Q: A phenylalanine sits on a loop in the site this nanobody is modelled against. The target is a Knr4/Smi1-like domain-containing protein from Gammaproteobacteria.

Target sequence: MKYKYVARVNIEDVHGIEKHFNVILPDDYKTVLPVLNRGKPSKDQLDISNRLECVVDYFINLSLVIQISKDINQENFIAVASDPFGNYYGYLKESNHISPIYFWDHEVNKFTKCSNSFSDFIKLLY

Starting nanobody: QVQLQESGGGLVQAGGSLRLSCAASGNIDDNYLMGWYRQAPGKERELVASILGGDTTRYADSVKGRFTISRDNAKNTVYLQMNSLKPEDTAVYYCAATRLRRYSGVWIPVLGSHYWGQGTQVTVSS

How do the two meet?

A: Numbering sequentially along each chain, that phenylalanine is target F85, and binder L33, T56 and R58 lie against it. CDR3 spreads over target L64, I72, P84 and H106, while framework Y37 hydrogen-bonds to target E107. All structures and binding effects here come from evaluating computer-generated interfaces, not from measurement.

Q: The first round is G54I. How would you characterise its effect?

A: Predicted binding is essentially unchanged. Neither glycine nor isoleucine keeps a contact with the target at this CDR2 position, so the starting sequence remains the working design.

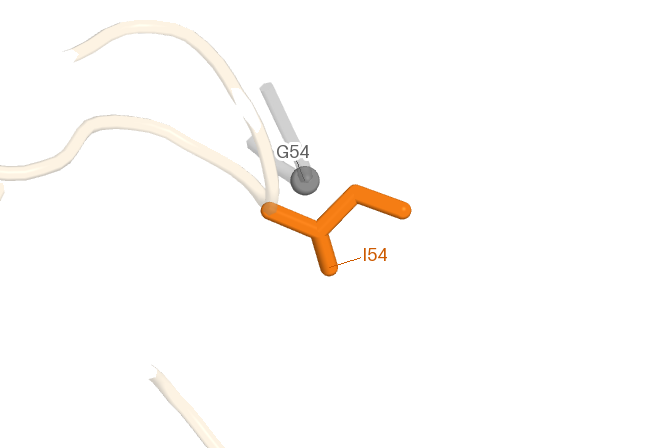
G54I, with the old side chain gray and the new one orange; target residues, blue in close-ups, are too distant to appear. Here and below, any dashes link polar atoms that lie close in one sampled model; the description keeps to bonds found in a majority of the models.

Q: Is H114N expected to keep, gain or lose binding?

A: It is likely to gain. This CDR3 histidine rests on target E107 and hydrogen-bonds to its backbone; asparagine keeps only the packing. Elsewhere, binder R58 gains a salt bridge to target D83 and binder W116 meets target V108, so the benefit may be indirect. H114N enters the working design.

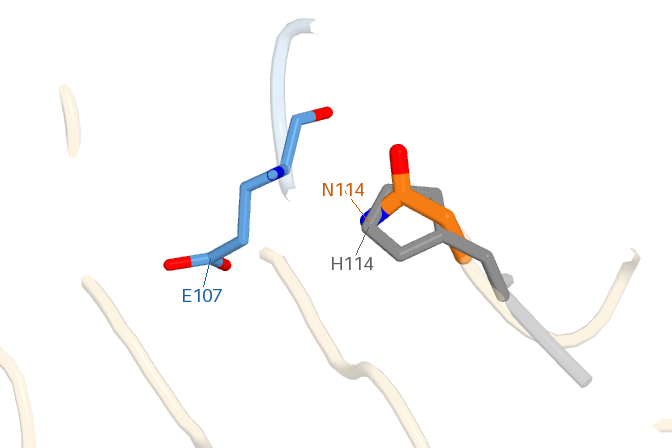
H114N beside target E107.

Q: Would T57E+L100F give me a better binder than I have now?

A: No, a far worse one is predicted. Beforehand, T57 in CDR2 grazes target F85 and L100 in CDR3 lies against it. The variant cannot be placed reliably, so there are no new contacts to interpret, and neither mutation can be blamed alone.

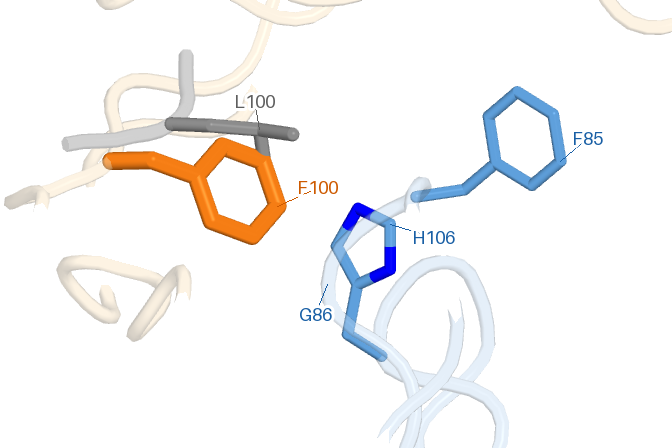
L100F with target F85, G86 and H106.

Q: Up, down or flat: how does S50W+Y103K affect binding?

A: Down, by prediction. In CDR2, S50 only brushes target F85, whereas tryptophan presses against both F85 and R51. In CDR3, position 103 trades packing on target Q67 for a salt bridge with D71. However, binder Y37 loses its hydrogen bond to target E107, and binder R58 its bridge to target D83. Those losses may outweigh the gains, and the pair is dropped.

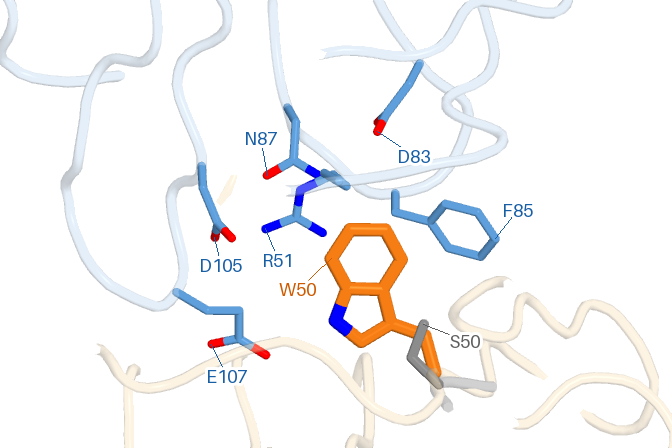
S50W among target residues including R51, F85 and E107.

Q: Does L100Q+R101I strengthen binding?

A: No, computed binding gets much weaker. These CDR3 mutations remove a hydrophobic partner of target F85 and the positive charge paired with target D71. Either loss could matter, but the variant has no dependable bound arrangement to inspect.

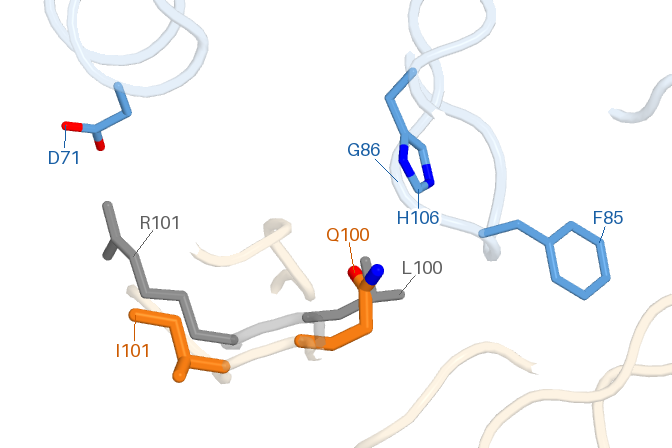
L100Q+R101I laid onto the earlier design's pose, with target D71, F85, G86 and H106.

Q: And binding after T57L+G105P: up, down or flat?

A: Up, in the model. Binder position 57 stays at the fringe of target F85. In CDR3, G105 hardly reaches target Y58, while proline sits against both Y58 and R38. Its ring adds nonpolar surface and may stiffen the loop, though binder S104 loses contact with target L64. Neither mutation is tested alone, and both join the working design.

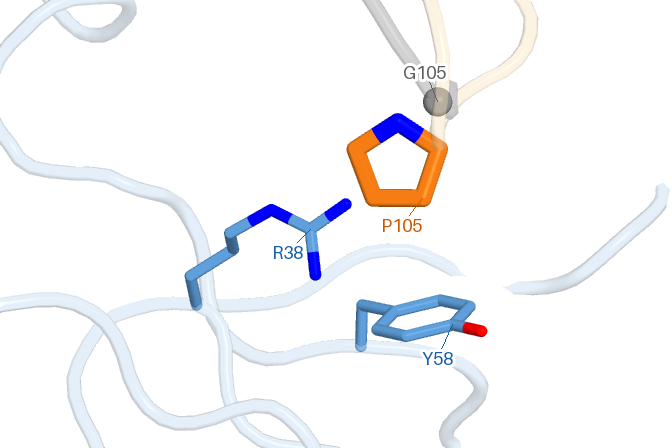
G105P with target R38 and Y58.

Q: What is the binding outcome of N114K?

A: About the same predicted binding. In the current working design, N114 only skims target E107. Lysine lies along that glutamate and forms a salt bridge, but the cost of taking both charges partly out of water may cancel the gain. N114 stays.

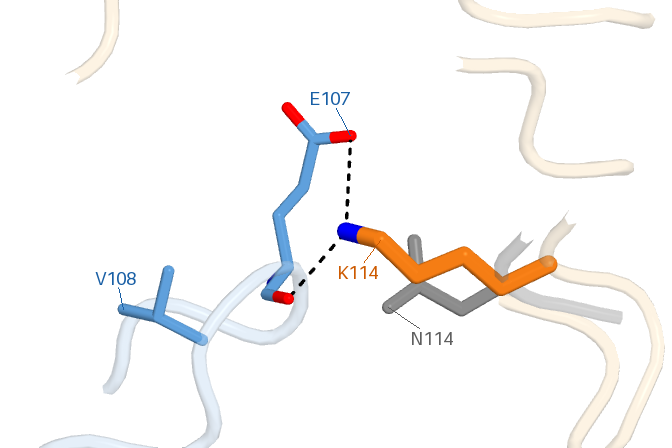
N114K with target E107 and V108.

Q: Should I expect R58L to keep, gain or lose binding?

A: It is expected to lose a great deal. At this point, R58 in CDR2 contacts target F85 and forms a salt bridge with E107, despite sitting near the target's positively charged R51. Leucine keeps the F85 contact and removes the like-charge pairing, but also loses the bridge. Arginine's polar tip seems worth more than any repulsion costs.

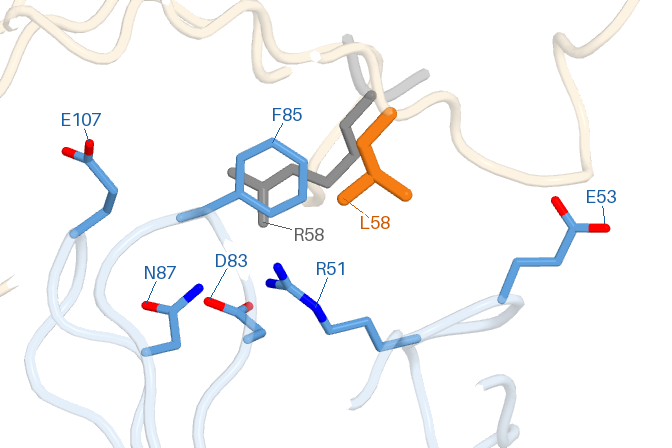
R58L among target residues including R51, F85 and E107.

Q: Would ordering S50Y get me a better binder?

A: Yes, a better one is predicted. Where serine scarcely reaches target F85, tyrosine packs against it and hydrogen-bonds to target R51 and N87. An aromatic ring tipped with a hydroxyl appears to suit this hydrophobic spot with polar neighbours. Binder R58 also gains packing on target R51 and hydrogen bonds to the backbone of L52 and E53. S50Y is carried forward.

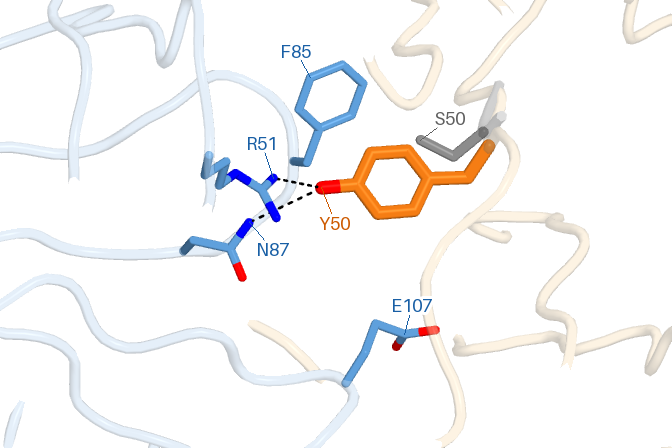
S50Y with target R51, F85, N87 and E107.

Q: Does R58P send binding up, down or flat?

A: Down, according to the prediction. Arginine lies against target R51 and F85 and bonds to the backbone of L52 and E53; proline merely grazes E53. It has neither the reach nor the hydrogen-bond donors, which probably explains the decline. Binder Y50 also loses its bond to target N87.

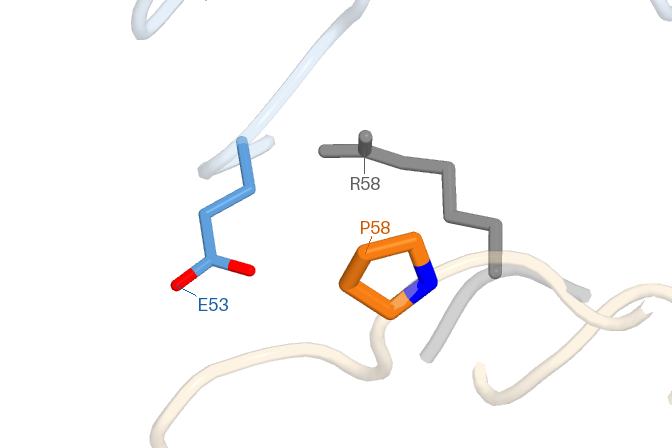
R58P near target E53, with the old binder laid onto the new pose.

Q: Is binding stronger with Y50T+R58Q?

A: No, it is modelled as weaker. Threonine gives up tyrosine's hydrogen bonds to target R51 and N87 and most of its contact with F85. Glutamine still touches target F85 and bonds to R51, but lacks arginine's bonds to the target backbone. Both CDR2 positions lose contacts, so their shares cannot be separated.

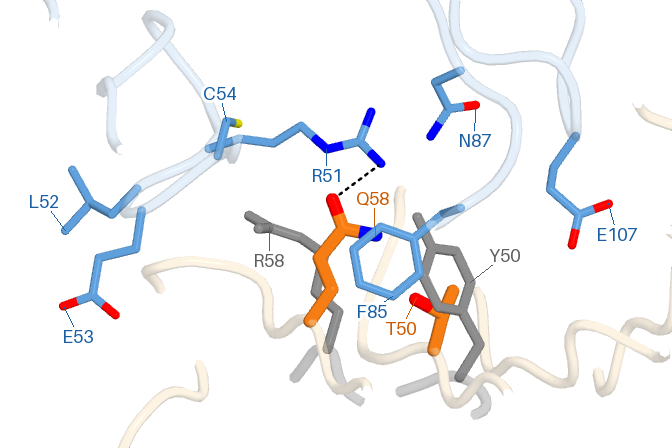
Y50T+R58Q with target residues including R51, L52, E53, F85 and N87.

Q: Up, down or flat after L100I?

A: Sharply down, as computed. Leucine rests against target F85, while isoleucine holds no lasting target contact. Binder Y50 also loses its bonds to target R51 and N87, gaining one to E107. The two side chains are the same size, so shape is the likely issue: branching next to the backbone may spoil the fit around target F85.

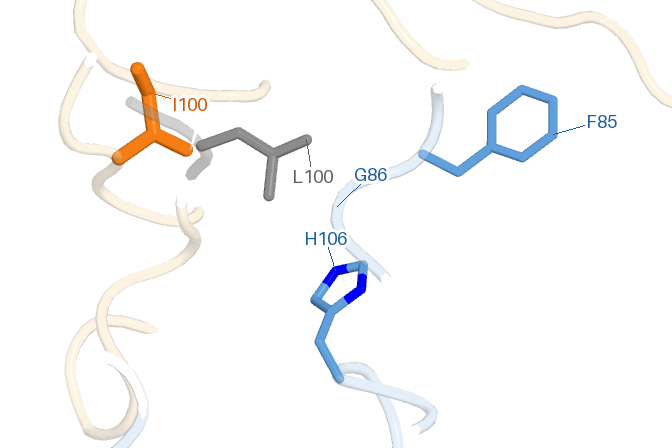
L100I with target F85, G86 and H106.

Q: How would you describe the outcome of I108Q?

A: Predicted binding is impaired. This CDR3 isoleucine lightly touches target D71, I72 and Y88, and glutamine actually sits more closely against D71 and I72. The contacts do not explain the loss.

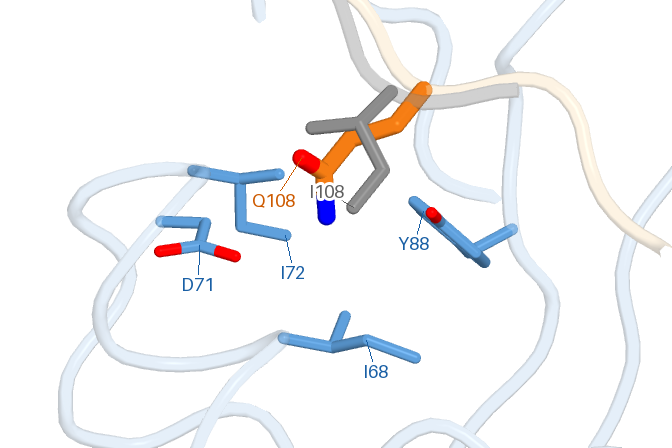
I108Q with target I68, D71, I72 and Y88.

Q: Is T56V likely to keep, gain or lose binding?

A: It is predicted to lose binding. In CDR2, threonine contacts target P84 and F85, while valine keeps only F85. Binder Y50 loses its bond to target N87, and binder R58 its packing on target R51. Valine has nearly the same shape, which suggests that threonine's hydroxyl helps position this loop.

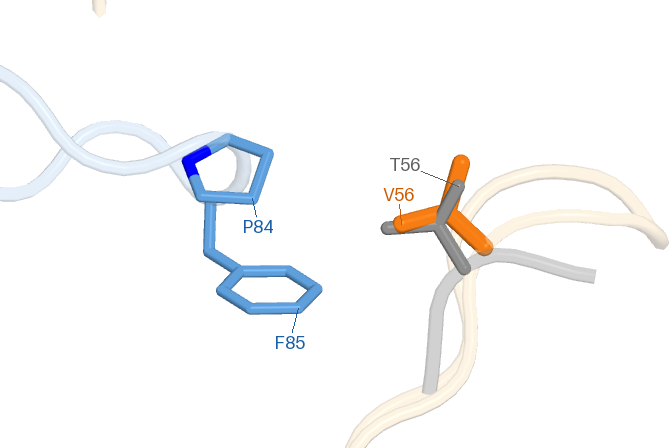
T56V with target P84 and F85.

Q: Would A96I+Y103H be a better binder than the working design?

A: No, a worse one is expected. At the base of CDR3, isoleucine turns alanine's faint touch on target E107 into packing, and histidine keeps tyrosine's contact with target L64. Binder R58 loses its packing on target R51, but the contacts give no clear cause and single out neither mutation.

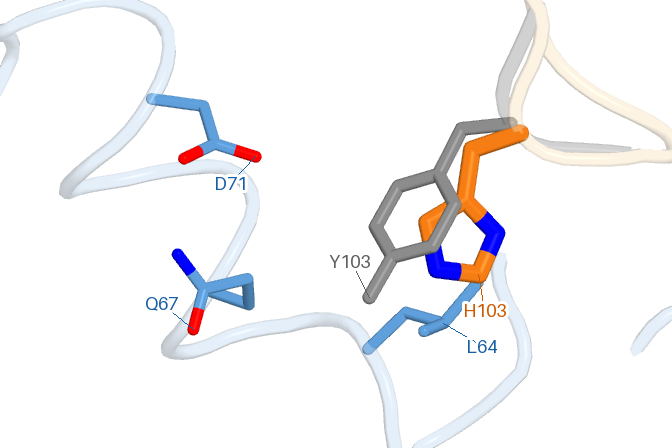
Y103H with target L64, Q67 and D71.

Q: Which design comes out best overall?

A: The one carrying S50Y+T57L+G105P+H114N. It is predicted to bind far better than the start, with a confidently modelled interface.

Its sequence: QVQLQESGGGLVQAGGSLRLSCAASGNIDDNYLMGWYRQAPGKERELVAYILGGDTLRYADSVKGRFTISRDNAKNTVYLQMNSLKPEDTAVYYCAATRLRRYSPVWIPVLGSNYWGQGTQVTVSS

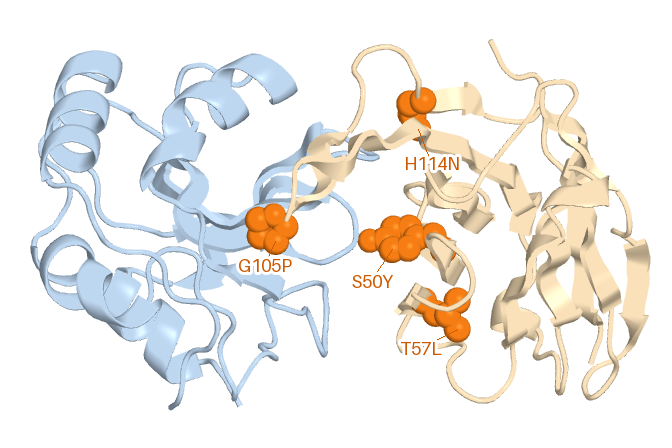
The final complex, with the target pale blue, the binder pale orange and side chains that differ from the start as orange spheres.

Q: So what does this target want from a binder?

A: The predictions favor a close fit around target F85, supported by hydrogen bonds. On the binder, that means tyrosine at 50 to reach target R51 and N87, threonine at 56, arginine at 58 to reach the target backbone at L52 and E53, and leucine at 100.

They also favor proline at 105, against target R38 and Y58, in combination with leucine at 57. At 114, asparagine beats histidine, and lysine does about as well as asparagine. Binder R101 pairs with target D71, and binder W107, P109 and L111 supply further packing, though none is tested alone.

The predictions argue against shortening binder R58 to relieve a like-charge pairing, putting glutamine at 108, or assuming that conservative swaps such as L100I and T56V are safe beside target F85. An added contact or salt bridge does not by itself bring better predicted binding.